User: The target is Ventricular zone expressed PH domain containing 1: MHQLFSLVLGQRDLSRAGDLFSLQDADIEDSLSEALEQIKDISSSTDYLTNDNDQAVVEICITRITTAIRETQSIEKHGKALVALWESCLEHNLKPVGKDEDTPHAKIASDIMSCILQNYNRPPVMALAVPVAVNFLQRGNKELCRNMSSYLSLAAIAKADLLVDHTETIMKSVLQVLKEKLKLRRAFQLKLKIFN

The starting binder is a nanobody, numbered sequentially: QVQLQESGGGLVQAGGSLRLSCAAAGRPISDYSMGWFRQAPGKEREFVGTMLRGSSKAYYADSVKGRFIISRDNAKNTVYLQMNSLKPEDTAVYYCAAAEGRLAGPGGYSYWGQGTQVTVSS

Here is the predicted structure of the unmutated complex.
Amino acid sequence: MHQLFSLVLGQRDLSRAGDLFSLQDADIEDSLSEALEQIKDISSSTDYLTNDNDQAVVEICITRITTAIRETQSIEKHGKALVALWESCLEHNLKPVGKDEDTPHAKIASDIMSCILQNYNRPPVMALAVPVAVNFLQRGNKELCRNMSSYLSLAAIAKADLLVDHTETIMKSVLQVLKEKLKLRRAFQLKLKIFN
Amino acid sequence: QVQLQESGGGLVQAGGSLRLSCAAAGRPISDYSMGWFRQAPGKEREFVGTMLRGSSKAYYADSVKGRFIISRDNAKNTVYLQMNSLKPEDTAVYYCAAAEGRLAGPGGYSYWGQGTQVTVSS
């Protein structure tokens, strides 16, 4: 793993975190899966919710990683680690309490979701992401549900066979996600007619 | 599309201070991660600092940490770079940049201003 990622993630050292933005994407591309695995370990710790330092470390590193994945078009290389971290967020509270501020794990999930949505048309990643997206459709906050309806609609158009095992769950969610789920419902119903 | 215009550059003596402004038009700056970059003659463009979308915390390159402060005023749709304790090595063209959402790396900034010259004399 790149030395600066080892410092910021491994030692939880924010003093050099800004220097991550000075690195070239090519210099860190080989580090991204290992960095995502360490973020999963940090964010799964029992004290994470009260650990402001670790939350800041995770915020800066996820932002740097997802930017590098986009700019190098390398989501297929890191898809397993990315989706594993994303799925781990479902074990935590994703719904805001009080002032409508996202929970720490909802912030992680939203950043990963944005990366997956921006890179949706990659079938090996879709195969990993679709089952997790269906779970977020059921168990996410309003933003996560809305965006996952959009992702699943795009997946239904691009590679509909990935959605076959999720038909009932998606149809039940249509009434809970207003206008955005109407797009997903229409695309999915058209595909069902083709299979019948 | 957001459009960015820097201002406030100029000539300043070493040890002095200068405040750069980046006025945005077309879209609110609250939709973006806002960054500052600089380029000295004959050198590659260098990261100075960023403030991620949805965060009040800024992150800086080590060479400017403790001397430079990023702030934003959403009502004026403007981002600032307060530069203190300036050194001759800070001489460069300074650029304001915006990245979609929370994307904030050297290649993630899609929108750039035209730059403002800062010259620090000894």

All structures and binding changes here are computed, not measured.

In the first round, binder E100 in CDR3 has no steady target contact. Does E100L hurt binding?

Advisor: Yes, predicted binding weakens, so the starting design remains the template. The variant has no reliable pose, and the contacts don't explain the loss.

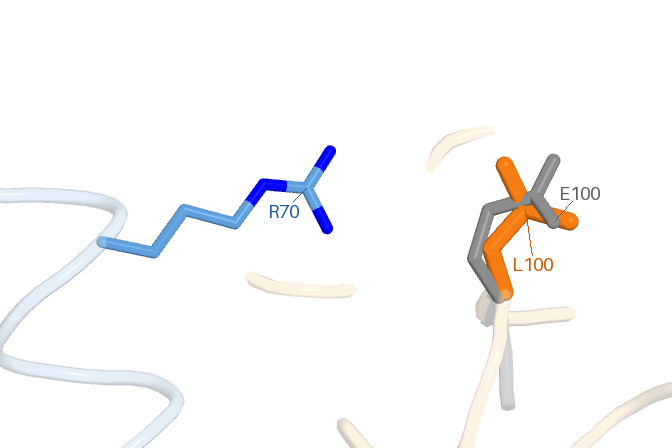
E100L is overlaid on the earlier pose near target R70, with the old side chain gray, the new orange and the target blue. Throughout, dashed lines are the polar contacts of just the one model drawn; a bond that most other predictions lack is treated as absent in the text.

User: In CDR3, G107 grazes target D25 and E71, while S110 has no steady partner. Would G107N/S110Y make the complex more or less stable?

Advisor: More stable, as modelled, and this becomes the template. N107 hydrogen-bonds to target D25, Y110 makes no steady contact, and binder F47 loses target S22. The new bond may explain the gain, though this round cannot separate the substitutions.

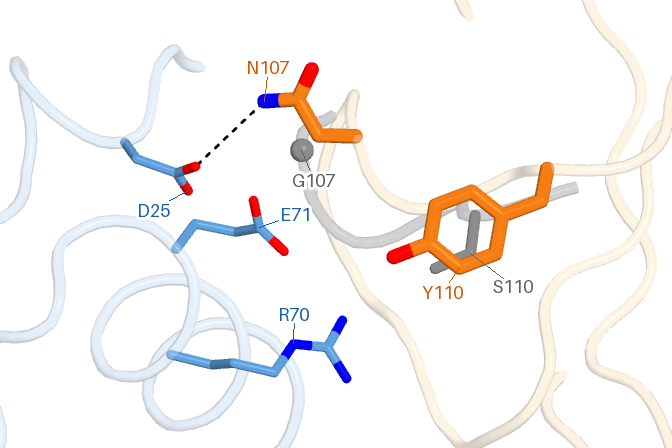
G107N/S110Y is shown with target D25, R70 and E71.

User: Binder A104 rests against target F21, and its backbone hydrogen-bonds to T67. Binder G105 brushes target F21, R64 and T67. Quick check on A104G/G105Y: gain, loss, or wash?

Advisor: A large predicted loss, with no dependable pose. Removing alanine's methyl may loosen the loop, or tyrosine may crowd the target helix.

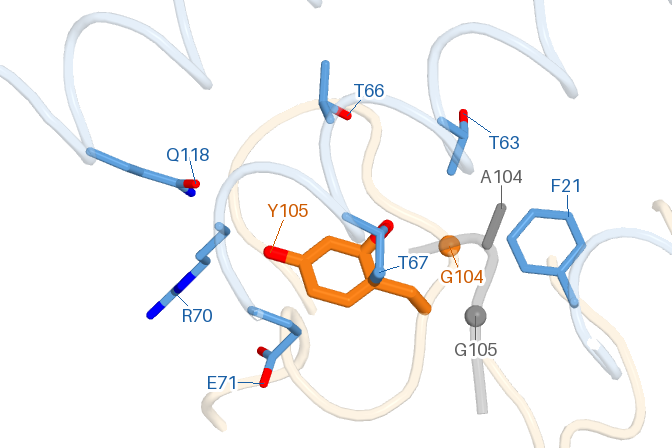
A104G/G105Y is shown with target residues including F21, T63 and T67.

User: Binder N107 hydrogen-bonds to target D25. What consequence does reverting it, N107G, have?

Advisor: Predicted binding becomes much weaker and the pose uncertain, so N107 stays. Since Y110 is still present, this isolates the asparagine's value, probably as a hydrogen-bond donor to the target carboxylate.

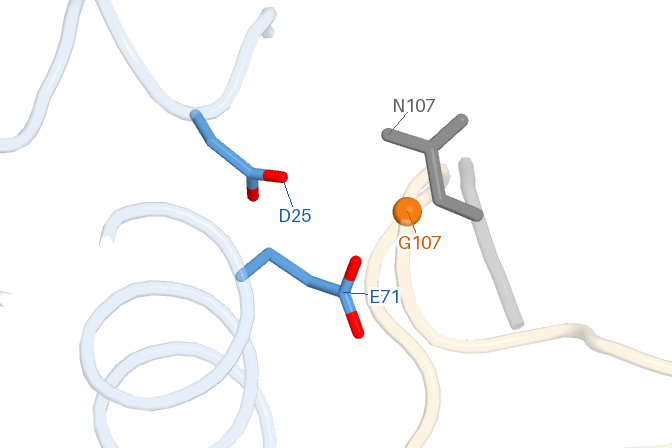
N107G is shown with target D25 and E71.

User: In CDR2, L52 lies against target E59 and T63, and K57 just reaches target A56 and E59. What does L52I/K57N do to affinity?

Advisor: It raises predicted affinity, and both enter the template. I52 keeps the same partners, N57 hydrogen-bonds to target E59, and framework K65 gains a bond to the backbone of target S15. A short amide may meet E59 more readily than flexible lysine, but neither substitution is tested alone.

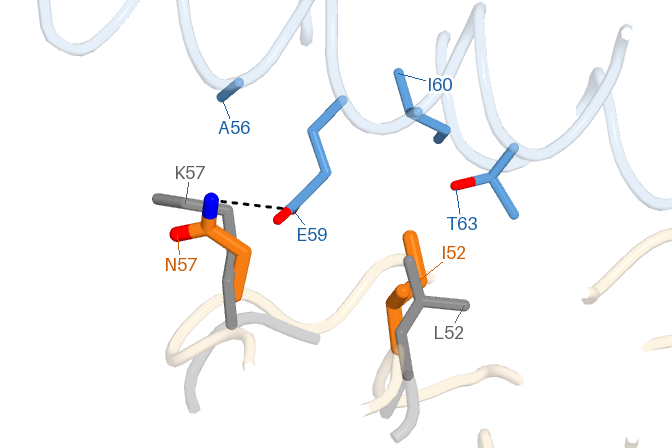
L52I/K57N is shown with target A56, E59, I60 and T63.

User: G108 in CDR3 lightly touches target T67 and E71. Does G108E hurt binding?

Advisor: Yes, severely in the prediction, and no clear pose emerges. Glutamate probably adds bulk where there is little room, and negative charge beside target E71.

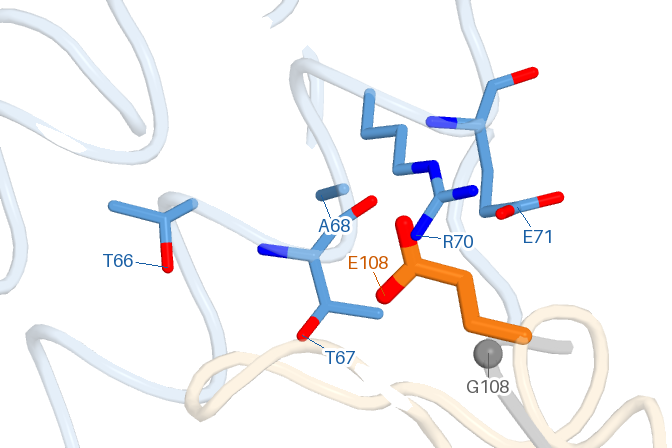
G108E is overlaid on the earlier pose near target T67, R70 and E71.

User: P106 in CDR3 sits against target F21 and R64. With P106V, would the complex be more or less stable?

Advisor: Less stable, by the prediction. Valine keeps target F21 but loses R64. Proline's ring may also hold the loop in a useful shape.

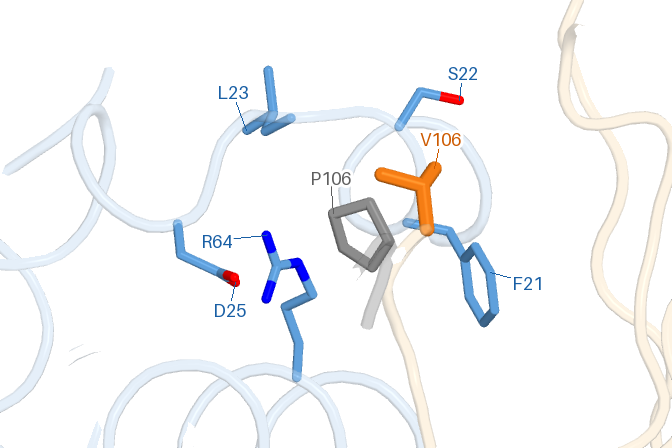
P106V is shown with target residues including F21 and R64.

User: Binder G108 skims target T67 and E71, and binder Y110 now hydrogen-bonds to E71. Is G108H/Y110Q a gain, loss, or wash?

Advisor: A large computed loss. H108 presses against target T67 and E71, but Q110 has no steady partner, and binder N107 loses both its bond to target D25 and its contact with E71. The added packing seemingly cannot replace those polar interactions.

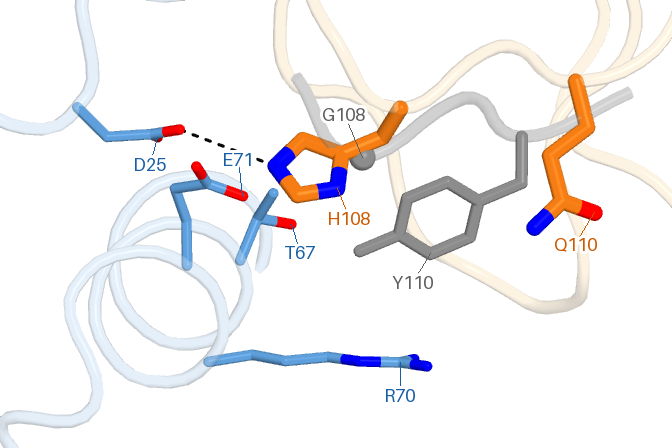
G108H/Y110Q is shown with target D25, T67, R70 and E71.

User: Y59 in CDR2 contacts target F21 and I60, and hydrogen-bonds to E59 and the A56 backbone. Binder G105 grazes target F21, R64 and T67. What follows from Y59L/G105S?

Advisor: Binding is predicted to become much weaker, without a trustworthy pose. Leucine gives up the ring and hydroxyl, while serine may crowd a tight turn. Either could be responsible.

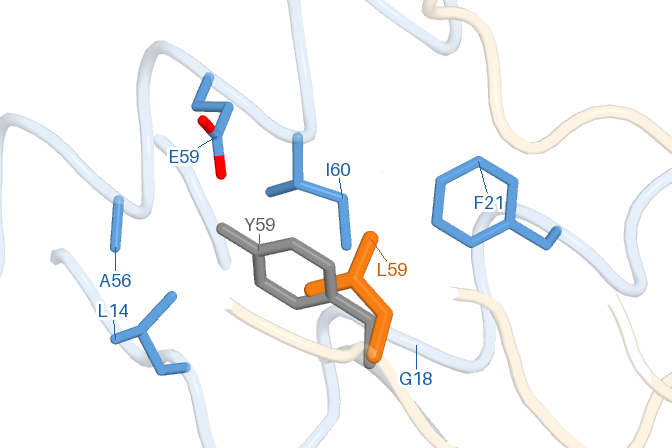
Y59L is overlaid on the earlier pose near target F21, A56, E59 and I60.

User: S55 in CDR2 hydrogen-bonds to target E59. What does S55P do to affinity?

Advisor: It sharply reduces predicted affinity and leaves the pose unresolved. Proline has neither a hydroxyl nor a backbone NH to offer the carboxylate, and may distort the loop.

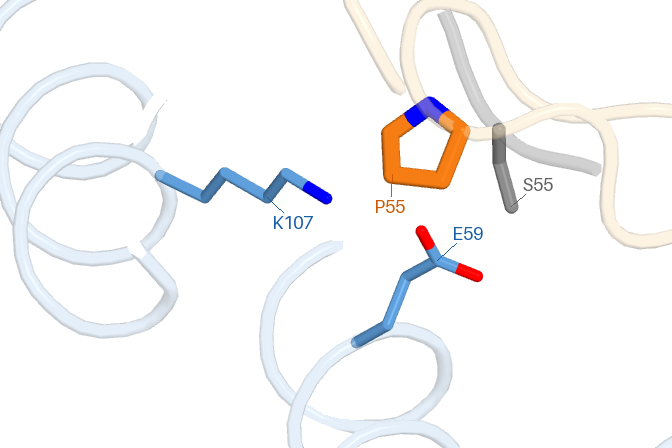
S55P is overlaid on the earlier pose near target E59 and K107.

User: Binder Y59 still touches target F21 and I60 and bonds to A56 and E59. Does Y59W hurt binding?

Advisor: No, it greatly helps predicted binding and joins the template. W59 loses the hydrogen bonds but nestles against target L14, A17, F21, A56 and I60. Binder F47 regains target S22, while binder I52 and N107 lose their packing against target E59 and E71, respectively. The larger ring probably fills this hydrophobic patch well enough to outweigh those losses.

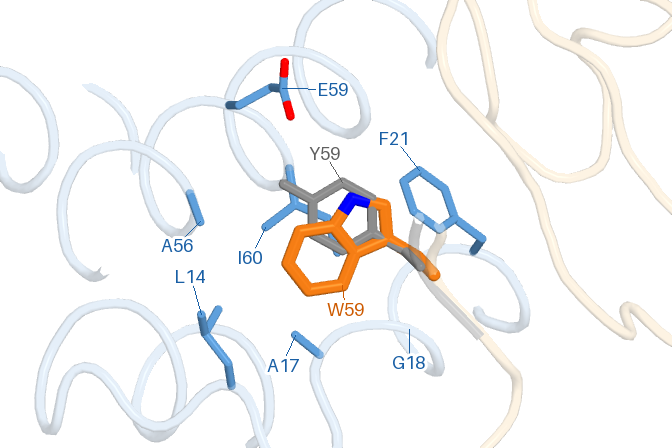
Y59W is shown with target residues including L14, A17, F21, A56 and I60.

User: In CDR3, L103 leans on target T67 and R70, and Y110 bonds to target E71. Would L103D/Y110K make the complex more or less stable?

Advisor: Less stable, as modelled. D103 forms a salt bridge with target R70 but sits near the like charge of E71, and K110 finds no steady partner. Repulsion and the lost tyrosine bond may outweigh both the bridge and some added packing by binder I52 and N107.

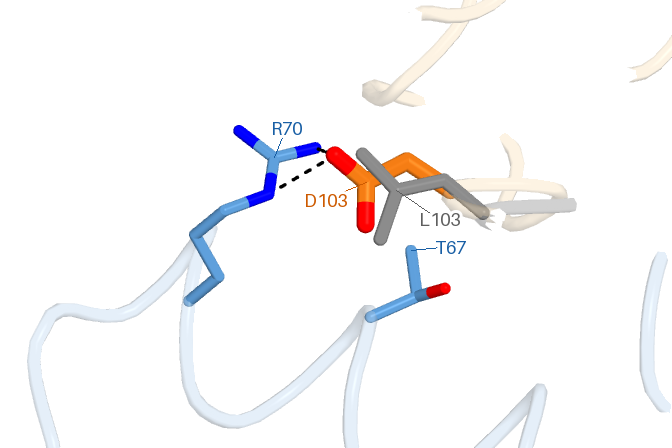
L103D is shown with target T67 and R70.

User: T50 in CDR2 touches target F21, and binder N107 bonds to target D25. T50S/N107K: gain, loss, or wash?

Advisor: A large predicted loss, with no settled pose. Serine drops a methyl near target F21. Lysine complements target D25 in charge but may be too long to reproduce asparagine's bond. Their effects can't be separated here.

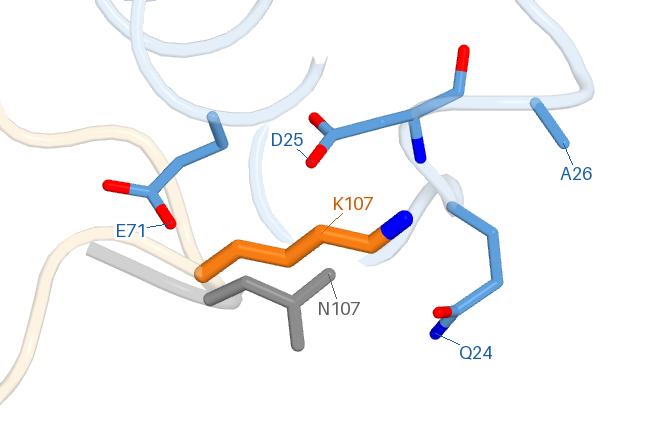
N107K is overlaid on the earlier pose near target D25 and E71.

User: Binder L103 contacts target T67 and R70, while binder A104 touches target F21 and bonds through its backbone to T67. What consequence does L103K/A104S have?

Advisor: Computed binding becomes much weaker. S104 keeps alanine's contacts and adds hydrogen bonds to target T63 and the R64 backbone. K103 keeps leucine's partners but brings positive charge beside target R70, and binder F47 loses target S22. Repulsion, or the cost of burying a hydroxyl, may outweigh the extra bonds.

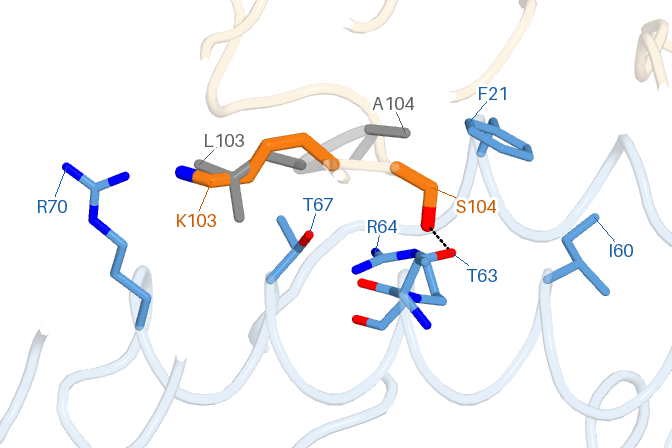
L103K/A104S is shown with target residues including F21, T63, R64, T67 and R70.

User: In CDR2, T50 rests on target F21 and I52 on target T63. What does T50E/I52G do to affinity?

Advisor: It greatly reduces expected affinity, and the binder cannot be placed reliably. Glutamate likely buries a charge against target F21, while glycine removes the side chain that meets T63.

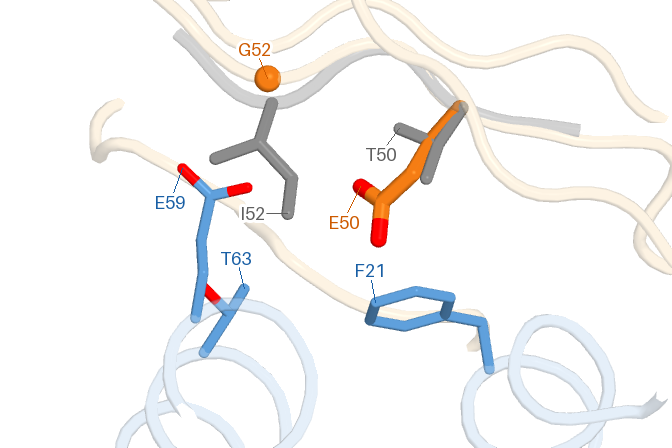
T50E/I52G is overlaid on the earlier pose near target F21, E59 and T63.

User: Binder S55 bonds to target E59, and binder L103 lies against target T67 and R70. Does S55F/L103I hurt binding?

Advisor: Yes, predicted binding falls steeply, with no convincing pose. Phenylalanine cannot replace serine's hydroxyl, and isoleucine's branching may fit less well than leucine's.

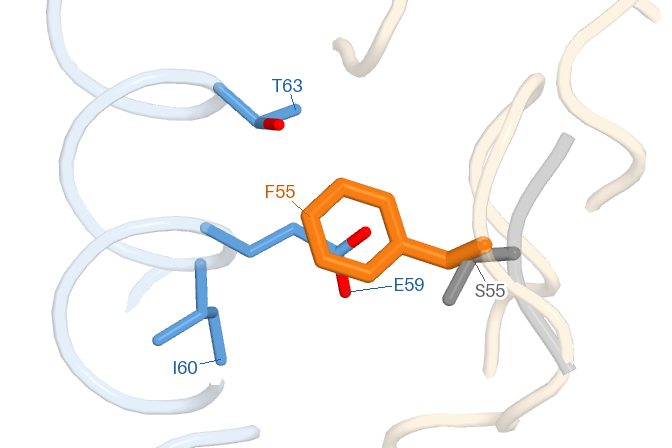
S55F is overlaid on the earlier pose near target E59, I60 and T63.

User: Which design is best overall, and what does this target want?

Advisor: The best carries L52I/K57N/Y59W/G107N/S110Y: QVQLQESGGGLVQAGGSLRLSCAAAGRPISDYSMGWFRQAPGKEREFVGTMIRGSSNAWYADSVKGRFIISRDNAKNTVYLQMNSLKPEDTAVYYCAAAEGRLAGPNGYYYWGQGTQVTVSS

It has a confidently modelled interface and is predicted to bind far better than the start.

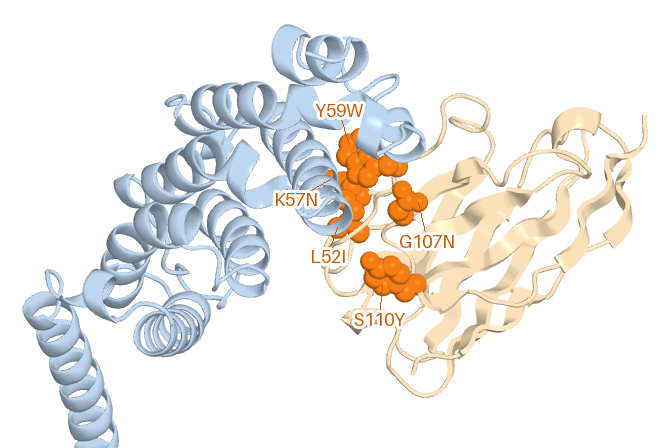
The final complex shows the target in pale blue, the binder in pale orange and the substituted side chains as orange spheres.

The predictions favor hydrophobic packing around target F21. Tryptophan at binder position 59 covers that patch, supported by binder F47, T50, A104 and P106. Aliphatic side chains at binder I52 and L103 lie along the helix carrying target T63, T67 and R70.

Around this core, they favor neutral hydrogen-bond donors facing the target's acids: binder N107 to D25, S55 to E59 and Y110 to E71. Binder N57 is retained, though its bond is not evident in the final interface. Binder R102 forms salt bridges with target E59 and D111, and framework D62 and K65 add hydrogen bonds, but these three are never varied.

They also favor keeping binder positions 105 and 108 as glycine, and avoiding proline at 55, valine at 106 and charge at 50 or 103. The evidence for 50, 103 and 105 comes only from paired substitutions, so it is less certain.